# Reading an antibody interface, mutation by mutation

The target is a DUF4242 domain-containing protein from Pseudomonadota: MPTLYYVQGFRAKGRKLEPDVPQAKKTAEAAIAAAERIALTRAGVWAYSADVDVEADTYDEPKVLFSAGTLPEGLLG

The starting binder is an antibody Fv: VH: QVQLVQSGAEVKKPGASVKVSCKAFGYTFTDHNLHWVRQAPGQGLEWVGWIIPGYGASNYAQKFQGRVTMTRDTSISTAYMELSRLRSDDTAVYYCARVHRYTTILSIWGQGTMVTVSS VL: DIQMTQSPSSVSASVGDRVTIACRASESIDIFLNWYQQRPGKAPQLLIYAASNLQSGVPSRFSGSGSGTDFTLTINSLQPEDFATYYCQQFLEYPLTFGGGTKLEIK

A model of the two together, with the target as the first chain:
């Protein structure tokens, strides 16, 4: 079962946050580095790892690798 | 059981618009992103765009920018794709597909909606 | 955009044969590649995800391999139900892009 790495930023839109599309990254380090870069131009960002289980409609919570700025309520648990 | 059920086939004239629906069953609709993919008769698969149902945020492939709109109604767990200024080369089966919550792997597909654009 | 090239575009084979289908990405996509099977008149079904992982319910005669730019789908000992069209698809970058497909026909 593979571990996949993602980064997702959030743009300010008035008083709300609008999500960017999540982008896959080859490594945890690449996801963190991308998150640090994106943080410079976004209201918030997170990088995470997910253990893939597409065999069932169940999923574990992702592991947060990095976060910065303002994120949606409840995103990190 | 998780499934996506799409609206029925449509026949349209050039210049018209079409709105295809995709109703989700068996999961929390706002927890998973949805993608739209089309397939012209006898052709391969082409990504149209995606929507994040919890926010209503969407992104489209460049060739559809300005002609496609993806929306949803969370109260009935339904996503929509509307394509305007239809041309004969928009004739295709349009699929909605769901990813797992934290990945971008398209694992659950709707049955498809045939849209035919003809004079 | 990342272009995905499949070869061959079609292949004729007999029940019991081994078939290999190739997929090449225009730039490195690491393991971010899926394989789909599409039977006539049906929606695509996920067959293999992240290059080499079998989706639940997929027979073990299917396998995927590769990373970077070159990927293969192998079907050992073809069965009648395997005659379908197969698509690769990268999921590293947007827009998501698919290969042109490989139609597997009975000889």
């Amino acid at each position: 079962m593979p571990t996949l790495y993602y980064v997702q930023g959030f743009r300010a839109k008035g008083r709300k946050l609008e999500p960017d599309v999540p982008q896959a990254k080859k490594t945890a380090e690449a996801a963190i580095a991308a998150a640090e870069r994106i943080a410079l131009t976004r209201a918030g960002v997170w990088a995470y790892s997910a253990d893939v289980d597409v065999e069932a409609d169940t999923y574990d919570e992702p592991k947060v690798l990095f976060s910065a700025g303002t994120l949606p309520e409840g995103l990190l648990g | 059981q998780v499934q996506l059920v799409q609206s029925g086939a449509e026949v349209k004239k050039p210049g018209a618009s079409v709105k295809v629906s995709c109703k989700a069953f068996g999961y929390t609709f706002t927890d998973h992103n949805l993608h739209w993919v089309r397939q012209a008769p006898g052709q391969g698969l082409e990504w149209v765009g995606w929507i994040i149902p919890g926010y209503g945020a969407s992104n489209y492939a460049q060739k559809f920018q300005g002609r496609v709109t993806m929306t949803r109604d969370t109260s009935i767990s339904t996503a929509y794709m509307e394509l305007s200024r239809l041309r004969s080369d928009d004739t295709a089966v349009y699929y909605c597909a769901r990813v797992h919550r934290y990945t971008t792997i398209l694992s659950i597909w709707g049955q498809g909606t045939m849209v035919t654009v003809s004079s | 955009d990342i272009q995905m090239t499949q070869s061959p575009s079609s292949v004729s084979a007999s029940v019991g044969d081994r078939v290999t289908i190739a997929c090449r990405a225009s730039e490195s996509i690491d393991i971010f590649l899926n394989w789909y099977q599409q039977r006539p008149g049906k929606a695509p079904q996920l067959l293999i995800y992240a290059a080499s992982n079998l989706q639940s319910g997929v027979p073990s005669r299917f396998s995927g391999s590769g990373s970077g730019t070159d990927f293969t789908l192998t079907i050992n000992s073809l069965q009648p139900e395997d005659f379908a069209t197969y698509y690769c698809q990268q999921f590293l970058e947007y827009p998501l892009t698919f290969g042109g497909g490989t139609k597997l026909e009975i000889k």

The site includes a stretch from Glu18 to Lys26, a loop running through Val52, Val54, Asp57 and Tyr59, and strand residues such as Leu4, Tyr6 and Tyr48. Binder residues always carry a VH or VL label, and unlabeled residues belong to the target. Numbering is sequential along each chain and follows no antibody scheme.

The structures here are modeled, so every effect on binding is a prediction, not a measurement. Each design is built on and compared with the reference, the best design so far.

## CDR-L1 and Lys26

VL Asp30 starts out against Lys26. If we introduce VL Asp30Ser, we see tighter predicted binding, and this design becomes the reference.

The serine still touches Lys26. Elsewhere, VH Tyr102 gains packing with Trp46 and Tyr48, while VH Arg101 loses a hydrogen bond to Tyr59. An acid beside a lysine looks attractive on paper, and the local contacts do not explain why removing it helps.

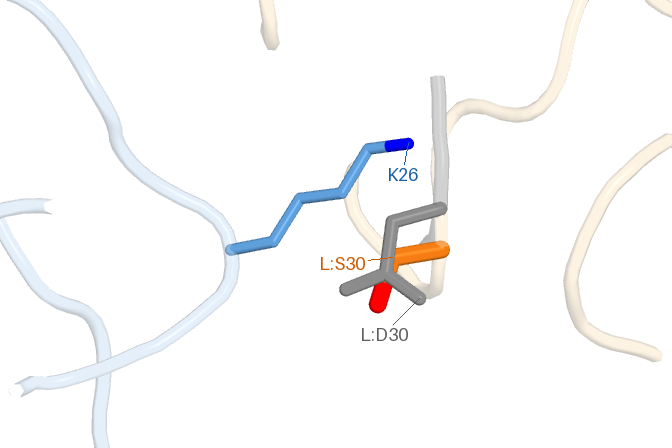
VL Asp30Ser beside Lys26, with the old side chain in gray, the new one in orange and the target in blue. Here and below, any dashes link polar atoms that lie close in one sampled model; the text counts only contacts that most of the models share.

## The VH loops, from Asp57 to Pro19

VH Arg98 forms a salt bridge with Asp57, and VH His100 rests on Tyr59. With VH Arg98Tyr and VH His100Phe, the binder is predicted to end up binding about as well as before.

The tyrosine finds no lasting partner, while the phenylalanine reaches Val52, Val54 and Tyr59. Extra packing may offset the lost salt bridge, or neither may matter much. As with any tie, the reference stays.

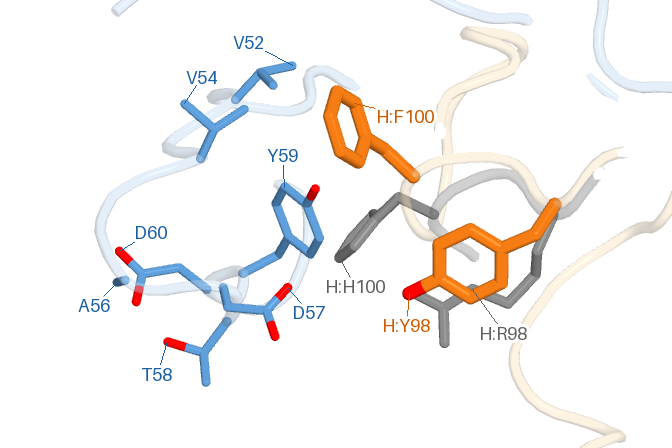
VH Arg98Tyr and VH His100Phe with Val52, Val54, Asp57 and Tyr59.

VH Arg101 has no stable contact in the reference, and VH Thr103 touches Tyr6. Try VH Arg101Pro with VH Thr103Gly, and modeled binding holds steady.

The proline only grazes Gln8 and Pro22, and the glycine only grazes Tyr6, Pro22 and Tyr59. Neither original side chain seems essential, although a new hydrogen bond from VH His32 to Asp57 may compensate.

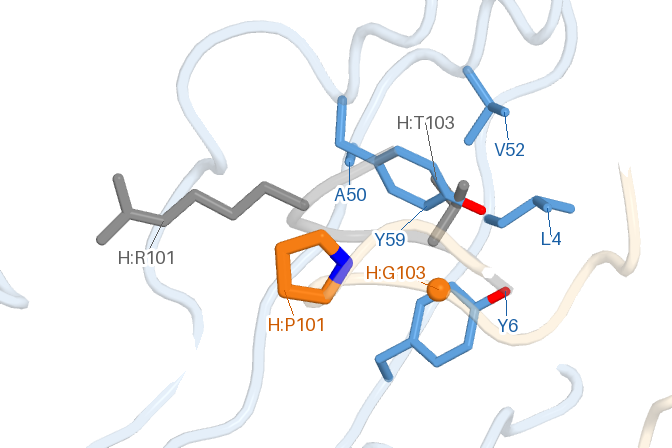
VH Arg101Pro and VH Thr103Gly with Leu4, Tyr6, Val52 and Tyr59.

In CDR-H2, VH Tyr55 lies against Pro19. Where VH Tyr55Phe is made, predicted affinity is preserved. The ring keeps Pro19 and also reaches Pro72, which suggests the hydroxyl contributes little.

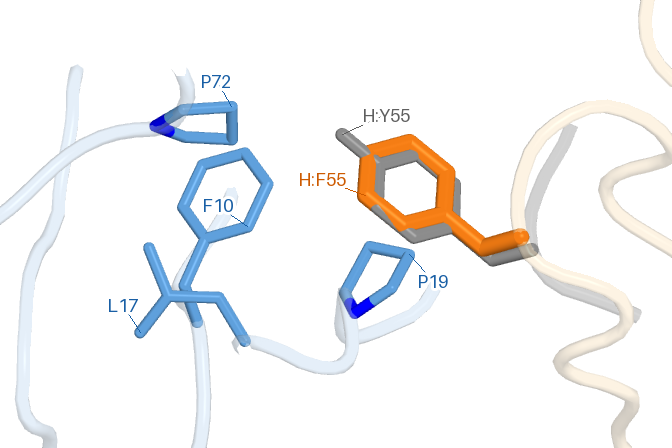
VH Tyr55Phe near Pro19 and Pro72.

## Around Val54 and Asp57

VL Gln55, in CDR-L2, only brushes Val54 and Ala56. The binder with VL Gln55Leu is expected to bind more avidly than the reference, and it takes over that role.

Leucine settles against Val54 and Glu55, and neighboring VL Ser56 gains a backbone hydrogen bond to Glu55. A nonpolar side chain probably suits the valine better than a polar amide does.

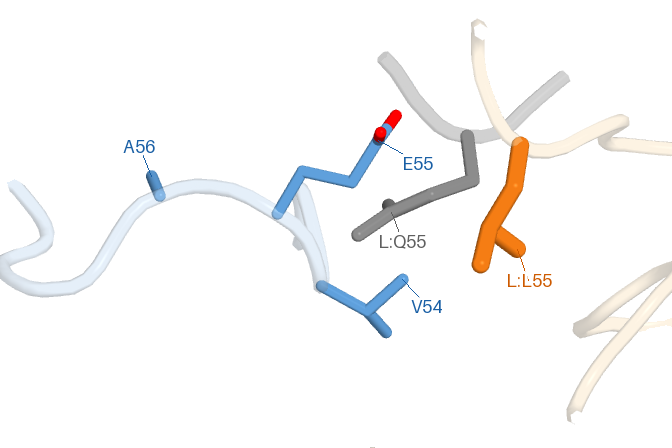
VL Gln55Leu with Val54, Glu55 and Ala56.

VH Arg98 still pairs with Asp57. If we introduce VH Arg98Asn alone, we see steady predicted binding. The salt bridge disappears and nothing replaces it, so it appears to be worth little, perhaps because pairing the charges barely repays the cost of taking them out of water.

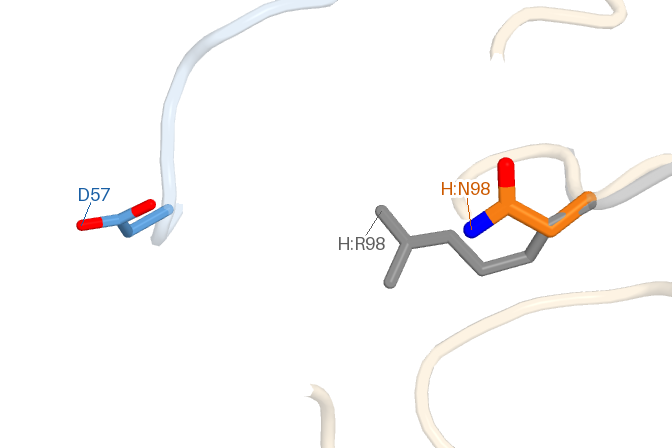
VH Arg98Asn and Asp57.

## Along Glu18 to Lys26

VL Ser30 touches Lys26, and VL Tyr94 in CDR-L3 sits on Val21. As for VL Ser30Asn with VL Tyr94His, the binder ends up binding far worse in the model.

Both contacts survive, and the asparagine even adds a hydrogen bond to the Lys26 backbone, so the contacts do not explain the drop. The smaller, more polar histidine may cover Val21 less well, but either mutation could be responsible.

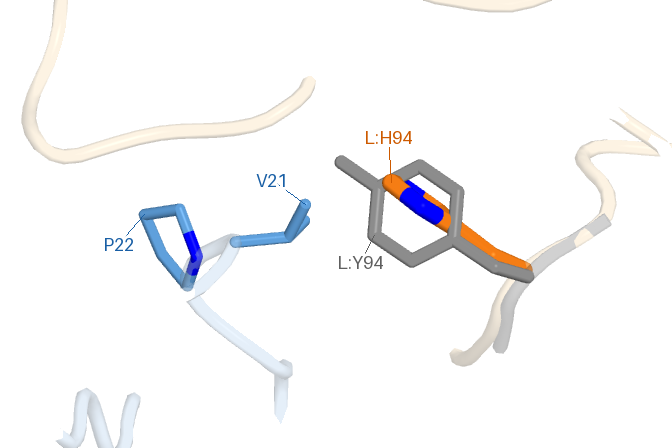
VL Tyr94His beside Val21 and Pro22.

VH Ala57 touches Glu18, while VL Phe32 in CDR-L1 spans Leu4, Ala24, Lys25 and Lys26. Try VH Ala57Val with VL Phe32Leu, and modeled binding rises. Both mutations enter the reference.

The valine stays on Glu18, and the leucine keeps only Ala24. VL Phe91 also picks up Ala24, as VL Leu92 lets go of it and Lys25. The smaller leucine may let its neighbors fit better, or the valine may bury more surface; this design cannot separate the two.

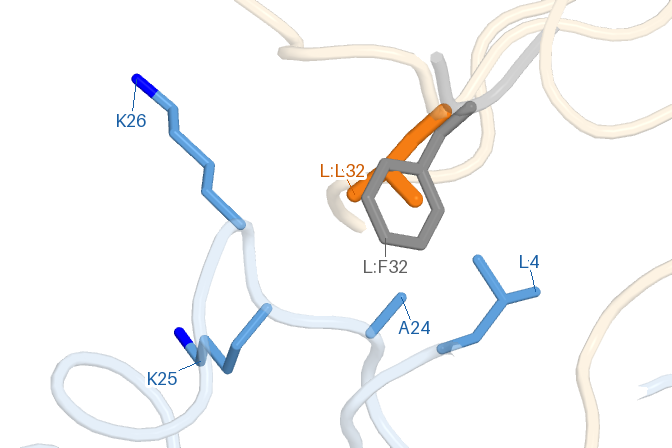
VL Phe32Leu with Leu4, Ala24, Lys25 and Lys26.

Neither VH Gly54 in CDR-H2 nor VL Leu96 in CDR-L3 makes lasting contact with the target. Where VH Gly54Glu and VL Leu96Phe are made, computed affinity is preserved. The larger replacements do not engage the target either, which likely explains the tie.

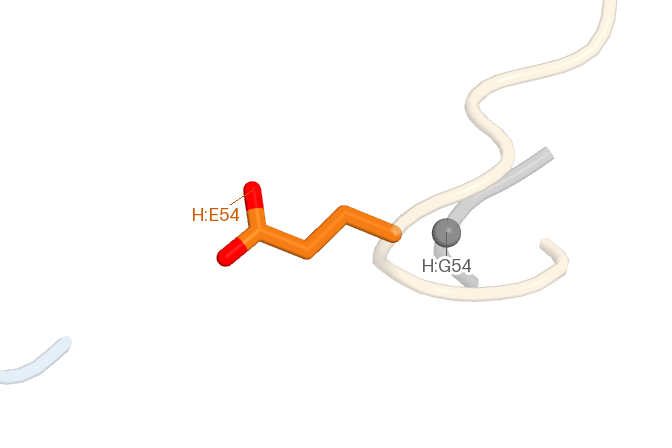
VH Gly54Glu, with no target residue close enough to draw.

## Packing at Pro19, Val52 and Val54

VH Tyr55 rests on Pro19, and VH Ile105 in CDR-H3 rests on Val54. The binder with VH Tyr55Met and VH Ile105His is expected to bind far less avidly than the reference.

Methionine reaches Lys16, Glu18 and Pro19, and histidine remains against Val54. However, VH His100 and VL Tyr94 lose their hydrogen bonds to the backbones of Asp57 and Pro22, respectively. A polar ring on a hydrophobic valine is a plausible cause, though it is not tested alone.

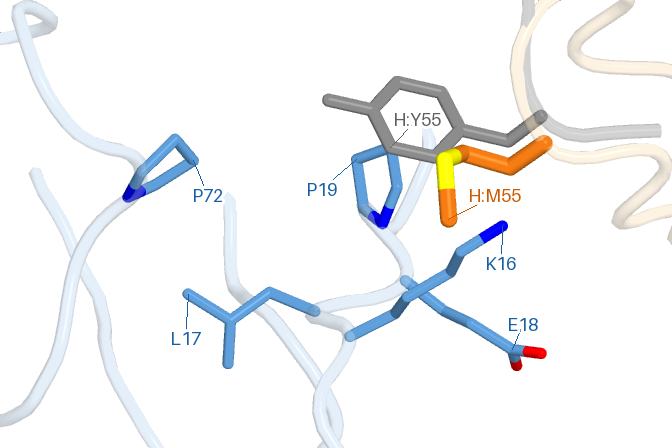
VH Tyr55Met with Lys16, Glu18 and Pro19.

The framework residue VL Tyr49 covers Pro2, Val52 and Val54 and hydrogen-bonds to the Val52 backbone. VL Phe91 contacts Leu4 and Ala24. If we introduce VL Tyr49Lys and VL Phe91Ala, we see much looser predicted binding.

Lysine still touches Val52 and bonds to the backbones of Asp53 and Ala56, but it gives up Pro2 and Val54. Alanine hardly reaches Ala24. The new hydrogen bonds apparently cannot make up for removing both aromatic rings from nonpolar surfaces.

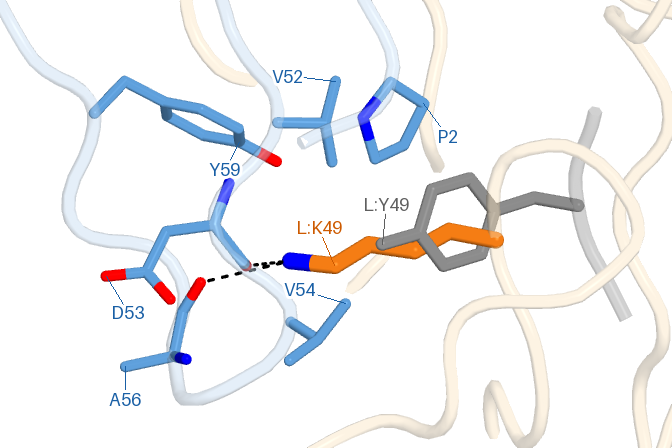
VL Tyr49Lys with Pro2, Val52, Asp53, Val54 and Ala56.

## Contacts at Val52 and Lys26

VH Thr103 now lies against Val52 and Tyr59, and VL Leu92 against Lys26. With VH Thr103Tyr and VL Leu92Gln, the binder is predicted to end up binding worse.

The tyrosine trades Tyr59 for Tyr6, the glutamine stays on Lys26, and VH His100 loses its hold on Asp57. The bulky ring may disturb CDR-H3, or glutamine may be a poorer match for the lysine's hydrocarbon stem.

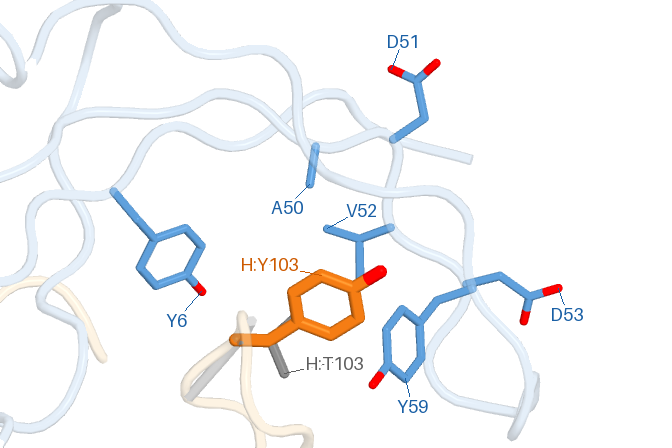
VH Thr103Tyr among Tyr6, Val52 and Tyr59.

VL Ser30 also borders Lys26. Try VL Ser30Thr, and binding holds steady, per the model. Threonine keeps the same contact, suggesting that either small hydroxyl side chain will do.

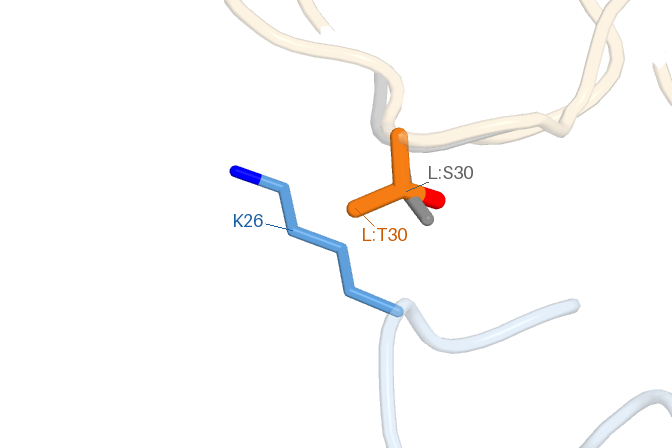
VL Ser30Thr next to Lys26.

VL Tyr49 offers the Val52 region both packing and a hydrogen bond, while VL Leu92 leans on Lys26. Where VL Tyr49Phe and VL Leu92Ile are made, predicted affinity slips.

Phenylalanine keeps the ring contacts but cannot bond to the Val52 backbone. Nearby, VL Leu46 loses Val54 and VL Ala50 loses Pro2. Isoleucine keeps Lys26 and adds a backbone hydrogen bond to Gln23. The missing hydroxyl is a reasonable suspect, but the isoleucine's different branching could also matter.

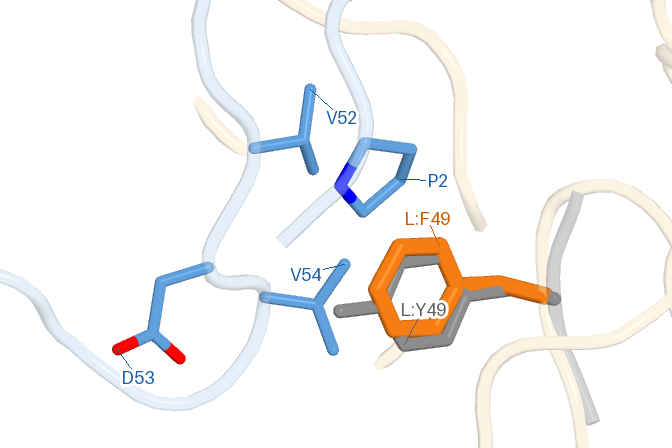
VL Tyr49Phe with Pro2, Val52 and Val54.

## The VH loops at Pro19 and Tyr48

VH Tyr55 touches Pro19. VH Tyr102 sits among Trp46, Tyr48, Tyr59 and Pro62, with a backbone hydrogen bond to Tyr48. The binder with VH Tyr55Ala and VH Tyr102Phe is expected to bind about as avidly as the reference.

Alanine still reaches Pro19, and phenylalanine keeps everything except Tyr59. The ring of VH Tyr55 thus seems dispensable, which adds to the suspicion about VH Ile105His earlier.

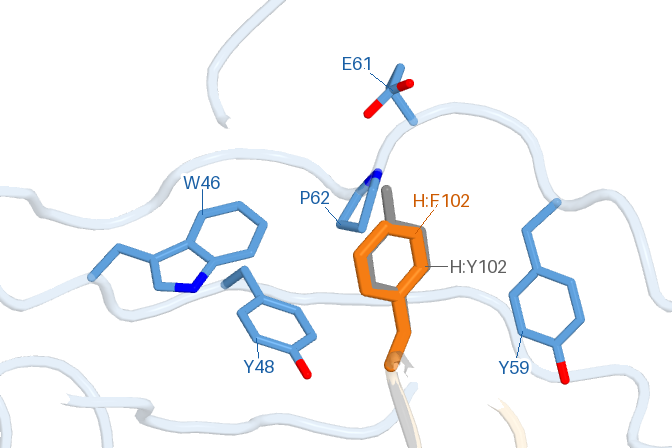
VH Tyr102Phe with Trp46, Tyr48, Tyr59 and Pro62.

VH Arg101 only skims Pro22 and Tyr48. If we introduce VH Arg101Lys, we see steady predicted binding. Lysine keeps the charge and the same faint contacts, as suits a position that seems to contribute little.

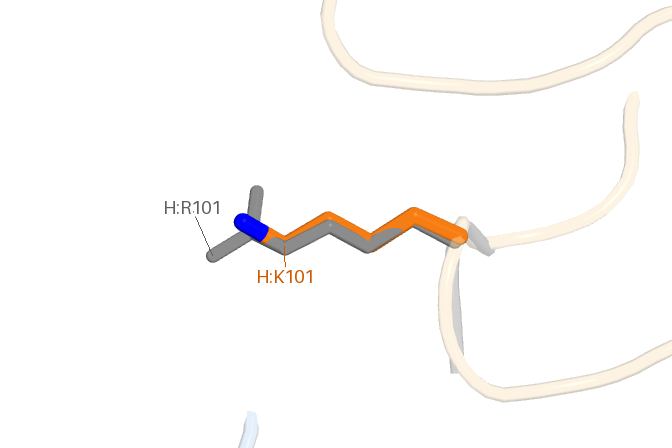
VH Arg101Lys, with no target residue near enough to show.

VH Tyr102 meets Trp46, Tyr48, Tyr59 and Pro62 in the reference. As for VH Tyr102Val, the modeled binder ends up binding about as well as before.

Valine gives up Trp46 and Tyr59 but keeps Tyr48, Pro62 and the backbone hydrogen bond. These shared contacts probably matter more than having an aromatic ring.

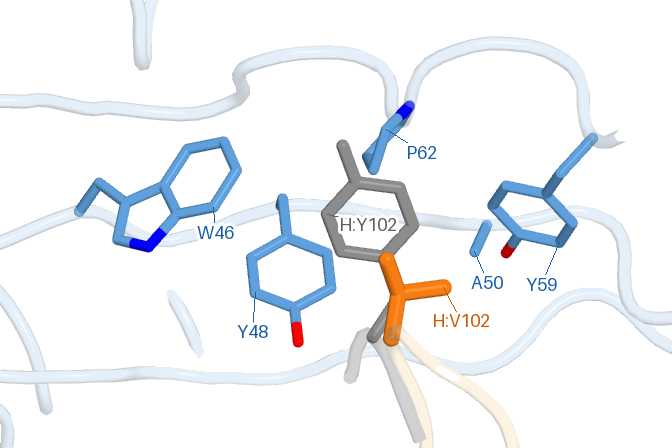
VH Tyr102Val with Trp46, Tyr48, Tyr59 and Pro62.

## The whole interface

The best design overall combines VH Ala57Val with VL Asp30Ser, VL Phe32Leu and VL Gln55Leu, and it is predicted to bind far better than the start.

Its sequence is: VH: QVQLVQSGAEVKKPGASVKVSCKAFGYTFTDHNLHWVRQAPGQGLEWVGWIIPGYGVSNYAQKFQGRVTMTRDTSISTAYMELSRLRSDDTAVYYCARVHRYTTILSIWGQGTMVTVSS VL: DIQMTQSPSSVSASVGDRVTIACRASESISILLNWYQQRPGKAPQLLIYAASNLLSGVPSRFSGSGSGTDFTLTINSLQPEDFATYYCQQFLEYPLTFGGGTKLEIK

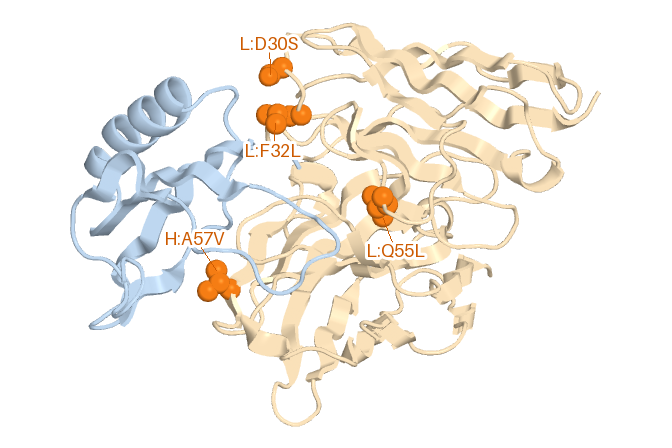
The final complex, with the target in pale blue, the binder in pale orange and the side chains that differ from the start as orange spheres.

The predictions favor nonpolar cover over Pro2, Val52 and Val54, supplied by VL Leu55, VH Ile105 and VL Tyr49, whose hydroxyl also reaches the target backbone. Across Leu4 and Val21 to Lys26, they favor keeping the aromatic VL Phe91 and VL Tyr94 and the aliphatic VL Leu92, with serine or threonine at VL position 30. VL Leu32 and VH Val57 are favored as a pair. Of these preferences, only those at VL positions 30 and 55 rest on single mutations.

There is more freedom at VH positions 55, 98 and 101, and at VH position 102, where every variant retains the backbone bond to Tyr48. The predictions argue against aspartate at VL position 30. More tentatively, they argue against a bulky ring at VH position 103 and against trading the hydrophobic side chains on Val54, Leu4 and Val21 for polar or tiny ones, even when new hydrogen bonds come with the trade.